Designing a minibinder against an IS116/IS110/IS902 family transposase

An isoleucine on a target helix lies at the centre of this site, with a phenylalanine and several lysines nearby. The target is a bacterial IS116/IS110/IS902 family transposase, or possibly one domain of it, and the binder is a 65-residue miniprotein. Every structure and binding outcome here is computed, not measured.

Target sequence: MPNGEELLKIKGVGVKTAVGFISEVGDIKRYEDARQIQKLAGLNIVENSSGKYKGQTCISKRGRGRLRSSLFKAMITIVAKNEEFKQLHRYYTTRENNPLKKKQSLIALCCKLIRVFYAILKKGVKYDGNKMLSDIKREALARTA

Starting binder: SDEAIVRSIVASGDKALDRFLSLIRRVAEEGKESGVSSSEVDALIDRLPSIFLRLWFKDDGIHFN

Folding the sequences together gives this model.
Amino acid sequence: MPNGEELLKIKGVGVKTAVGFISEVGDIKRYEDARQIQKLAGLNIVENSSGKYKGQTCISKRGRGRLRSSLFKAMITIVAKNEEFKQLHRYYTTRENNPLKKKQSLIALCCKLIRVFYAILKKGVKYDGNKMLSDIKREALARTA
Amino acid sequence: SDEAIVRSIVASGDKALDRFLSLIRRVAEEGKESGVSSSEVDALIDRLPSIFLRLWFKDDGIHFN
């Protein structure tokens, strides 16, 4: 319960989203890595060499459809209301190296949310929106000539 | 209707997501200012994204039920 309350500090994440995630995922201790939960939701992004970036990097048809639906619905609201995720979306779609299409960006944001939820629920990490913005700025600066 | 509004937004192509995000933001903010109940706003925010995802991803062969 204490770790569950920290999920709600993410602007745009409500009780329905948090409870839905925990219900579909179950005991977080069962997972060694957030990527296992991404796979459970069918949300894998394959970094493209050429030709494979398109449909194969979007969504696996396997995995739990309810978890995937819940995450996508939540992410639409989150990107509308949460400045950190909005800026990350903008970065993903406008970065110079390998810009994502908008649907691909949304998938990447859902994967990011899963990693944030995993860190909070399993490791007790506090949500830090400023760290997310700092990571965006850090990557952007590394790209300047 | 809700579906007609969302279908119009999806039809705007590359701007569809941005227009839909603006709609959700407006519903959340202006609903509070207009005195619309919290439960009515929550219901709309829950329903509209489901319609959008269904229509927006329709041609990608991915379904959201």

The binder meets the site mainly with its second and third helices and its final loop. Each step changes the best design so far, called the parent, and is compared with it. Residues belong to the binder unless marked as the target's.

1. Is it true that Phe20→Leu and Asp46→Ser would leave predicted binding unaffected? Result: No, it drops sharply, and the parent stays. Phe20 rests against target Ile76, while Asp46 forms salt bridges with target Lys16 and Lys73. The variant cannot be placed reliably on the target. Losing the charge is a plausible cause, but the two changes are not separated.

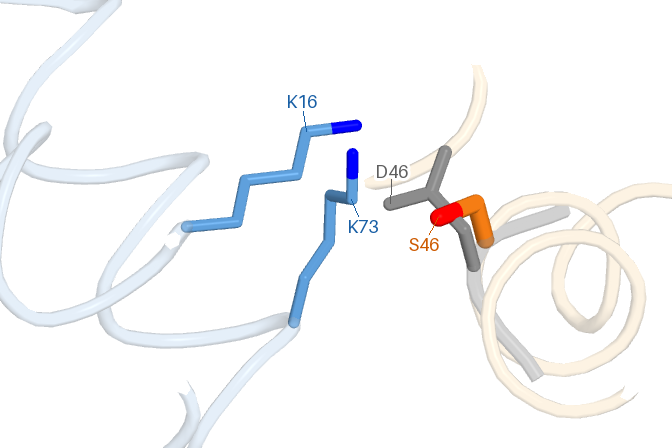
Asp46→Ser overlaid on the parent's pose near target Lys16 and Lys73, with the old side chain gray, the new one orange and target residues blue. Each close-up shows one of several predicted models, with close polar atoms joined by dashes; a bond that most other predictions lack is treated as absent in the text.

2. Would Leu17→Ile, Pro49→Tyr, Phe64→Met and Asn65→Thr disrupt binding? Result: Yes, predicted binding is badly disrupted, so the parent is kept. Pro49 lies against target Lys73 and Ile76, and Phe64 against target Ser69 and Phe72; the other two make only glancing contact. No dependable complex emerges. Tyrosine may be too bulky for proline's place, though any of the four could contribute.

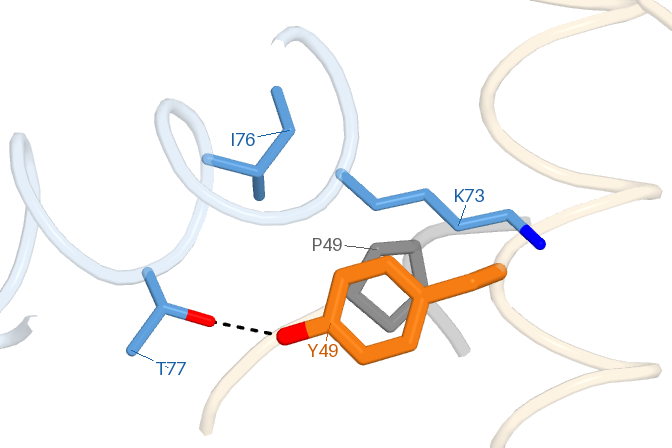
Pro49→Tyr beside target Lys73, Ile76 and Thr77.

3. Do Leu17→Asp, Asp46→Gln, Phe52→Tyr and Trp56→Tyr strengthen or weaken the modelled complex? Result: They weaken it greatly and are discarded. In the parent, Phe52 touches target Ile76, and Trp56 lies along target Lys103 with a backbone hydrogen bond. The variant's position is uncertain. Altering both aromatics, neutralising Asp46 and putting a charge at 17 offers several possible causes.

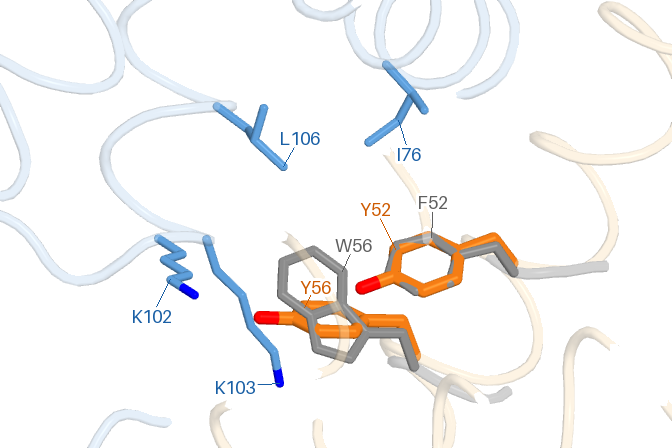
Trp56→Tyr and Phe52→Tyr with target Ile76, Lys102, Lys103 and Leu106.

4. Would Asp14→Ser, Lys15→Glu and Leu21→Phe leave binding as it is? Result: No, binding is predicted to fall, and the parent stands. Asp14 makes a backbone hydrogen bond to target Lys102, Lys15 has no lasting partner, and Leu21 covers target Ile76, Val79 and Ala80. Without a trustworthy arrangement for the variant, the contacts cannot explain the loss.

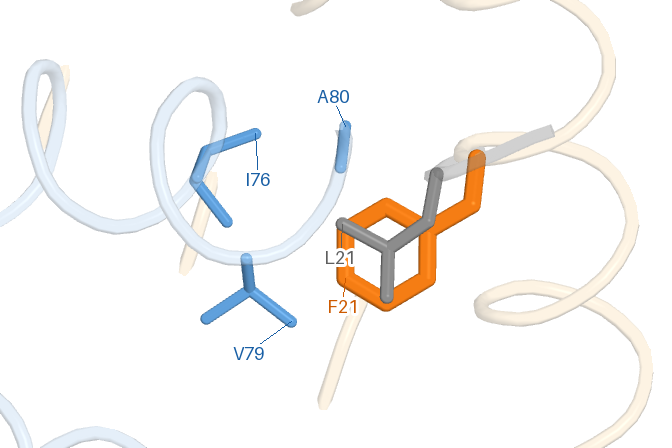
Leu21→Phe overlaid on the parent's pose, near target Ile76, Val79 and Ala80.

5. Would Pro49→Asn disrupt binding to the target? Result: No, it greatly enhances predicted binding and gives a new parent. Asparagine keeps proline's packing against target Lys73 and Ile76, and adds hydrogen bonds to target Thr77 and the backbone of target Lys73. Leu17 and Trp56 also settle against target Leu106, and Asp46 against target Lys73. A compact amide seems to suit this spot because it supplies bonding groups that proline lacks; removing proline may also relax the third helix.

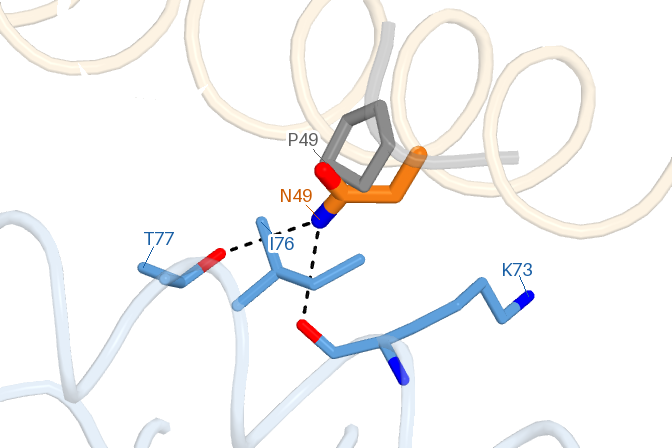
Pro49→Asn with target Lys73, Ile76 and Thr77.

6. Do Ile24→Val, Asp42→Glu and Asn65→Gln strengthen or weaken the complex? Result: They strengthen it in the prediction, and all three carry forward. Val24 meets target Ala80 as isoleucine does, and neither acid at 42 holds a steady contact. Gln65 gains a backbone hydrogen bond to target Ser69, where asparagine has no regular partner. That bond may secure the binder's tail, but the credit belongs to the set.

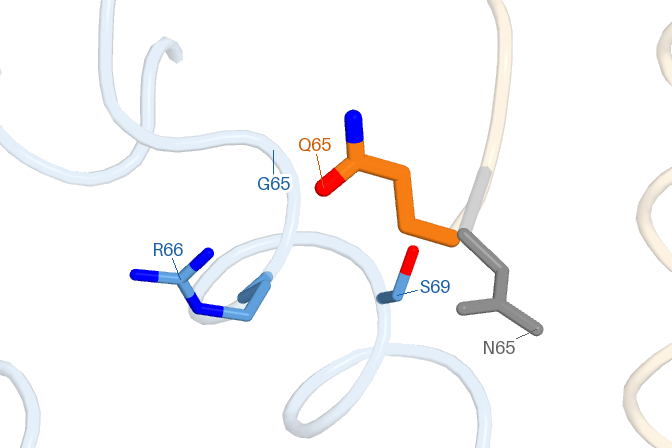
Asn65→Gln near target Gly65, Arg66 and Ser69.

7. Is it true that Asp18→Glu, Ala28→Asp, Glu29→Ala and Gly31→Ala would make no difference to binding? Result: No, computed binding rises, and this becomes the parent. Asp28 turns a faint contact with target Lys81 into a salt bridge. Meanwhile position 18 gives up its bridge to target Lys102, and Phe57 slips off target Ile59. Positions 29 and 31 stay clear of the target. The new bridge may help, as may alanine's preference for helices, but neither is tested alone.

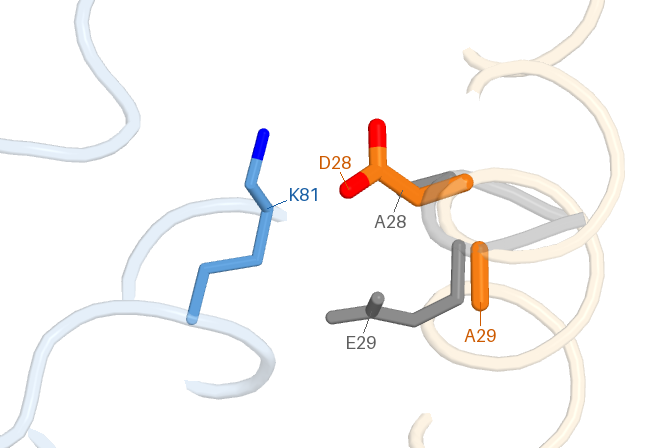
Ala28→Asp and Glu29→Ala, with target Lys81.

8. Would Arg25→Lys, Glu42→Gln, Phe64→Leu and Gln65→Glu disrupt binding? Result: Yes, predicted binding declines, and the changes are dropped. Arg25 lies on target Ala80 and hydrogen-bonds to its backbone; lysine loses both contacts yet remains near the like charge of target Lys86. Gln42 loses a light touch on target Gly14. Leu64 keeps target Phe72 but trades target Ser69 for packing and a backbone bond with target Arg68. Glu65 still touches target Ser69, without glutamine's hydrogen bond or its contact with target Arg66. The losses apparently outweigh the gains.

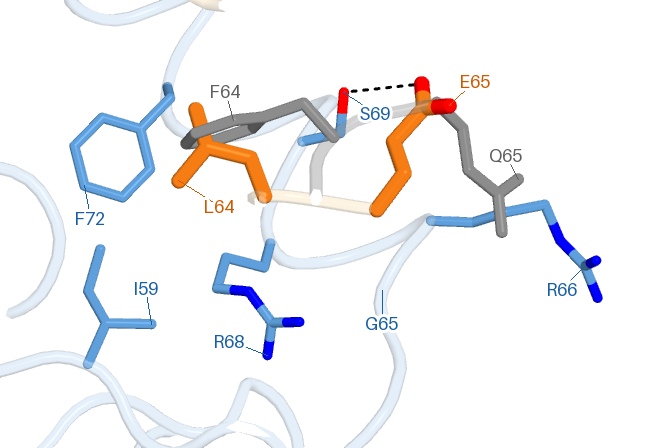
Phe64→Leu and Gln65→Glu among target Arg66, Arg68, Ser69 and Phe72.

9. Do Glu18→Asp and Ser50→Lys strengthen or weaken the complex? Result: They do neither to any clear degree in the model, so the parent remains. Asp18 restores the salt bridge to target Lys102, Lys50 only brushes target Lys73 as serine does, and Gln65 leaves target Arg66. Together with step 7, this suggests that the bridge from position 18 is dispensable.

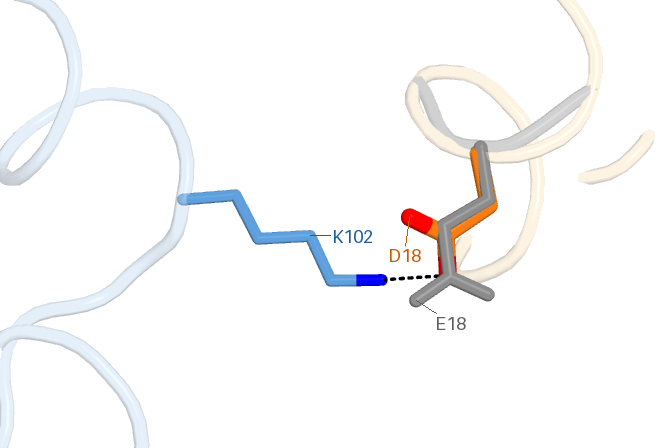
Glu18→Asp beside target Lys102.

10. Would binding be unaffected by Leu17→Ser and Arg25→Glu? Result: No, it is expected to fall steeply, and the parent is retained. Leu17 lies against target Lys102 and Leu106, whereas serine scarcely reaches the first and misses the second. Glu25 replaces the repulsion from target Lys86 with a salt bridge, but abandons target Ala80. An attractive charge pair apparently cannot make up for the contacts lost at the two positions.

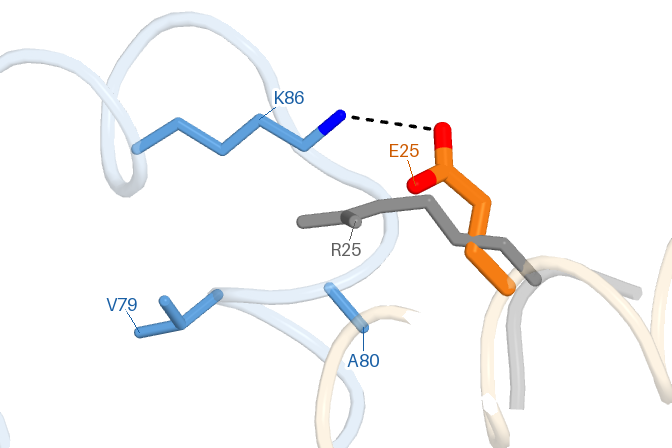
Arg25→Glu with target Val79, Ala80 and Lys86.

11. Would Glu18→Trp, Leu21→Asn, Phe57→Leu and Asp60→Arg disrupt binding? Result: Yes, severely in the prediction, and none is kept. The binder shifts to a different pose, with Leu57 on target Ile22 in place of Phe57 on target Phe72 and Lys103. Positions 18, 21 and 60 make no steady contact. Asparagine probably suits the nonpolar patch under Leu21 poorly, and arginine would repel target Lys103, the salt-bridge partner of Asp60.

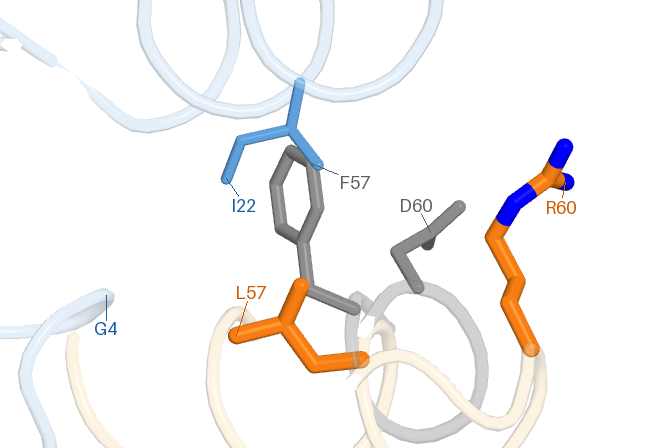
Phe57→Leu and Asp60→Arg, with the parent overlaid on the new pose and target Gly4 and Ile22 shown.

12. Do Phe20→Leu, Leu21→Ile, Arg25→Ile and Ser50→Val strengthen or weaken the complex? Result: Neither; predicted binding is about level, and the parent stays. Leu20 still meets target Ile76, while Ile21 lets go of it but keeps target Val79 and Ala80. Ile25 retains packing on target Ala80, shedding both the hydrogen bond and the repulsion. Val50 gains target Lys73 and Ile62 gains target Arg68, as Leu17, Phe52 and Trp56 each lose a contact. These exchanges seem to cancel. Leucine's tolerance at 20 here casts suspicion on Asp46→Ser in step 1.

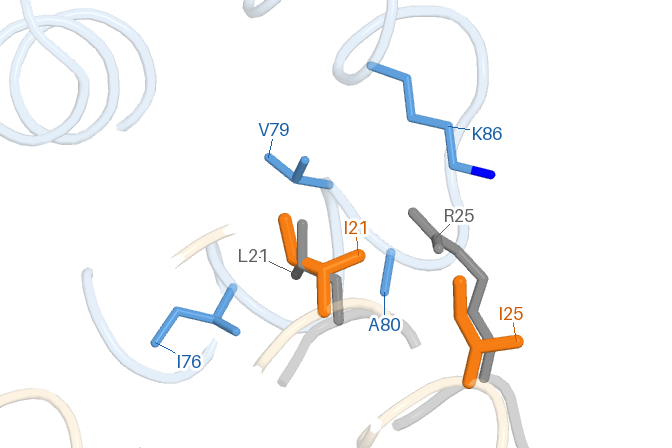
Leu21→Ile and Arg25→Ile with target Ile76, Val79, Ala80 and Lys86.

13. Is it true that Leu17→Gly would leave binding unaffected? Result: No, modelled binding drops heavily, and Leu17 stays. Glycine removes the side chain that lies against target Lys102 and Leu106, and no convincing complex is found. This single change shows that the position matters, probably for its nonpolar packing, although glycine may also loosen the second helix.

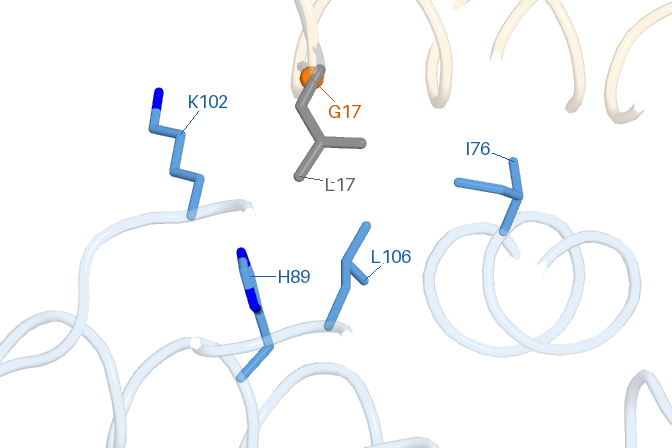
Leu17→Gly overlaid on the parent's pose, near target Ile76, His89, Lys102 and Leu106.

14. Would Glu42→Gln, Ser50→Ala, Phe52→Met and Phe64→Tyr disrupt binding? Result: Yes, the predicted loss is large, and the parent is unchanged. Glu42 and Ser50 only graze the target, while Phe52 sits on target Ile76 and Phe64 on target Ser69 and Phe72. The variant finds no secure placement. Replacing the two phenylalanines is the likelier cause, though this remains an inference.

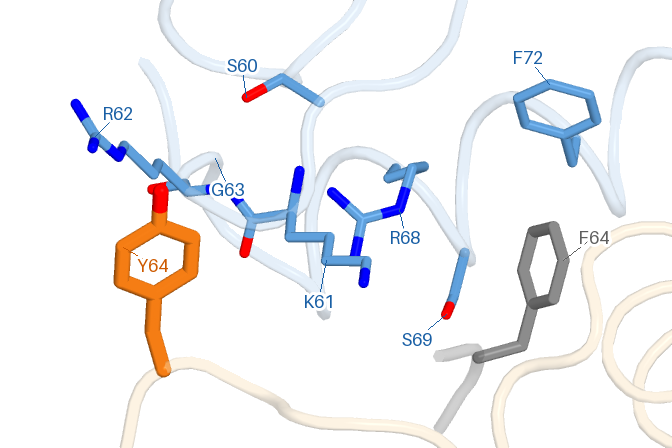
Phe64→Tyr overlaid on the parent's pose, near target Lys61, Arg68, Ser69 and Phe72.

15. Do Leu21→Glu, Val24→Ile, Arg25→Glu and Asp46→Tyr strengthen or weaken the complex? Result: They weaken it markedly in the prediction and are set aside. The binding geometry is left unresolved. Glu21 would bring a charge to the nonpolar patch of target Ile76, Val79 and Ala80, beside the contacts that Val24 and Arg25 make with that alanine. Tyr46 cannot form aspartate's salt bridges to target Lys16 and Lys73. Either could be costly.

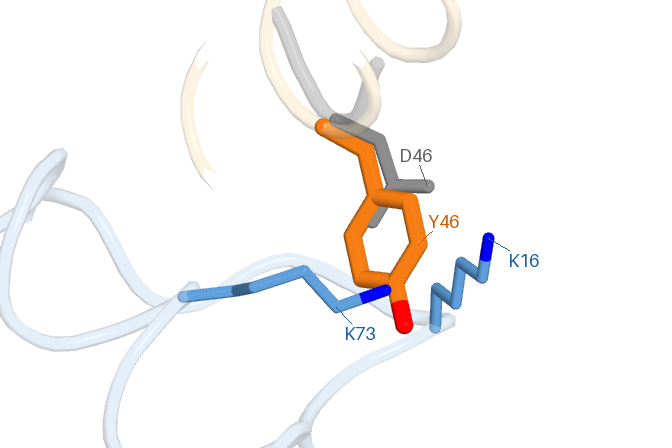
Asp46→Tyr overlaid on the parent's pose beside target Lys16 and Lys73.

16. Would Glu18→Lys and Leu53→Asn leave binding undisturbed? Result: No, computed binding falls a long way, so the parent holds. Leu53 nestles among target Phe72, Lys73 and Ile76, and Glu18 just reaches target Lys102. The model cannot settle the variant on the target. A polar amide probably fits this greasy centre badly, and Lys18 may add repulsion.

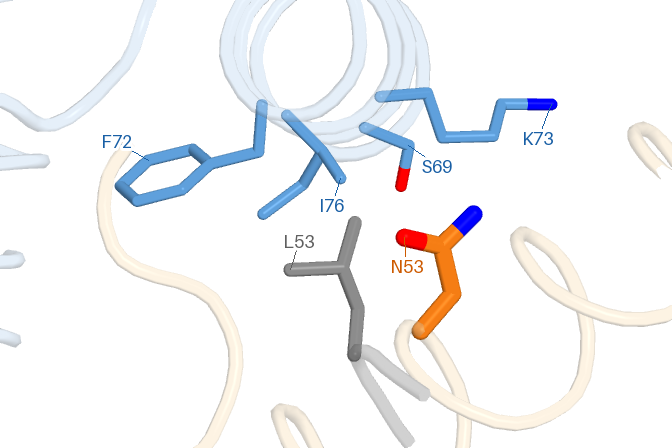
Leu53→Asn overlaid on the parent's pose among target Ser69, Phe72, Lys73 and Ile76.

17. Would Phe20→Gln and Leu21→Phe disrupt binding? Result: No, they enhance predicted binding, and both carry forward. Gln20 largely withdraws from target Ile76, while Phe21 covers target Ile76, Val79 and Ala80 as leucine does. Val24 gains target Thr77, Glu42 hydrogen-bonds to the backbone of target Lys16, and Asp46 packs against that lysine; Gln65 leaves target Arg66. Phe21 also appears in the loss at step 4, so context seems to matter: perhaps the ring fits better once its neighbour at 20 is gone.

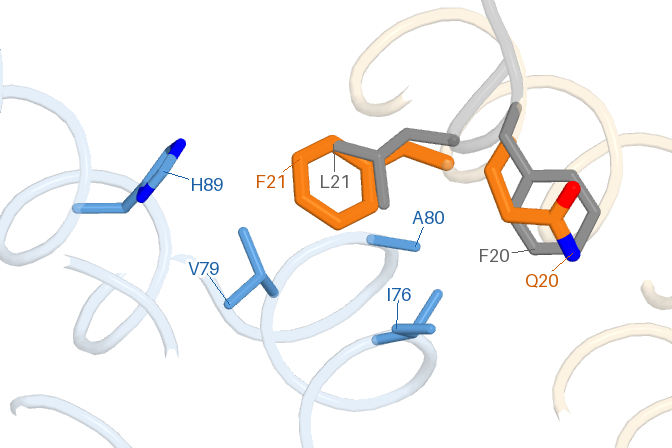
Leu21→Phe and Phe20→Gln with target Ile76, Val79, Ala80 and His89.

18. Does Leu17→Arg strengthen or weaken the complex? Result: It weakens the predicted complex drastically and is rejected. Leu17 leans on target Lys102, and with arginine no credible docking remains. A long, positive side chain probably clashes with or repels that lysine. Since glycine also fares poorly, the position appears to need a suitably shaped nonpolar group.

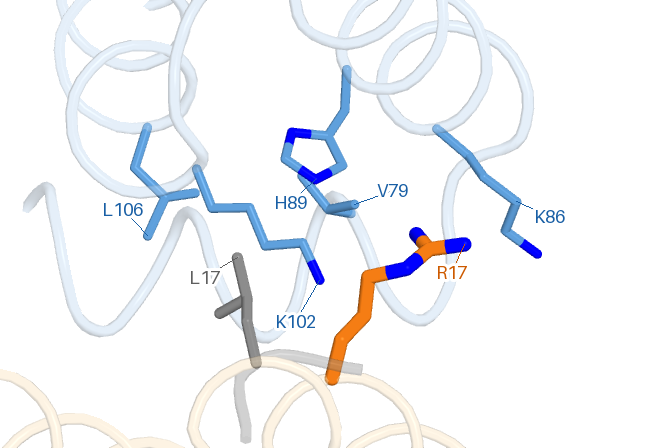
Leu17→Arg overlaid on the parent's pose, near target Lys86, His89, Lys102 and Leu106.

The best design overall comes from step 17 and combines the changes of steps 5, 6, 7 and 17. It is predicted to bind far better than the start, with a confidently modelled interface.

Final binder: SDEAIVRSIVASGDKALERQFSLVRRVDAEAKESGVSSSEVEALIDRLNSIFLRLWFKDDGIHFQ

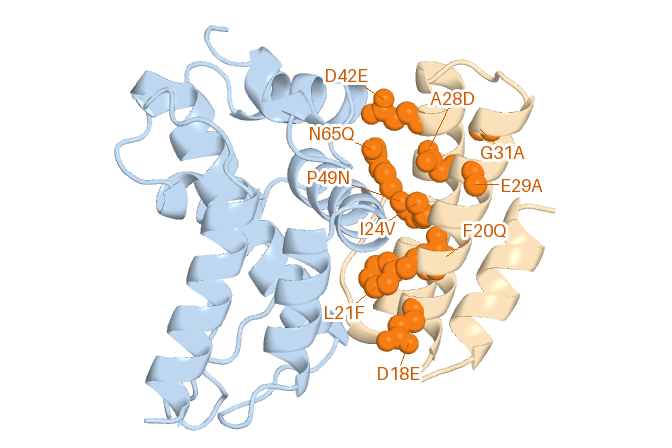
The whole final complex, with the target pale blue, the binder pale orange and side chains that differ from the start as orange spheres.

What does this target want from a binder? The predictions favor nonpolar cover for target Phe72, Ile76, Val79 and Ala80, supplied by Phe21 (alongside Gln20), Val24, Phe52, Leu53, Phe57 and Phe64. Leu17 and Trp56 lie against target Lys102, and Trp56 also against target Lys103. The clearest single-change evidence supports leucine at 17 and asparagine at 49, a compact side chain that bonds to target Thr77 and the backbone of target Lys73.

Around this centre, the predictions favor acids facing the target's lysines: Asp28 at Lys81, Glu42 at Lys16, Asp46 at Lys73 and Asp60 at Lys103. Position 25 fares well with arginine or isoleucine resting on target Ala80, and Gln65 adds a backbone bond to target Ser69. Either acid serves at 18.

The predictions argue against glycine or arginine at 17. With less certainty, because the changes come in groups, they also disfavor polar or charged residues at 17, 21 and 53, tyrosine at 49, replacing the aromatics at 52, 56, 57 and 64, losing the acids at 46 and 60, and giving up close packing for a salt bridge.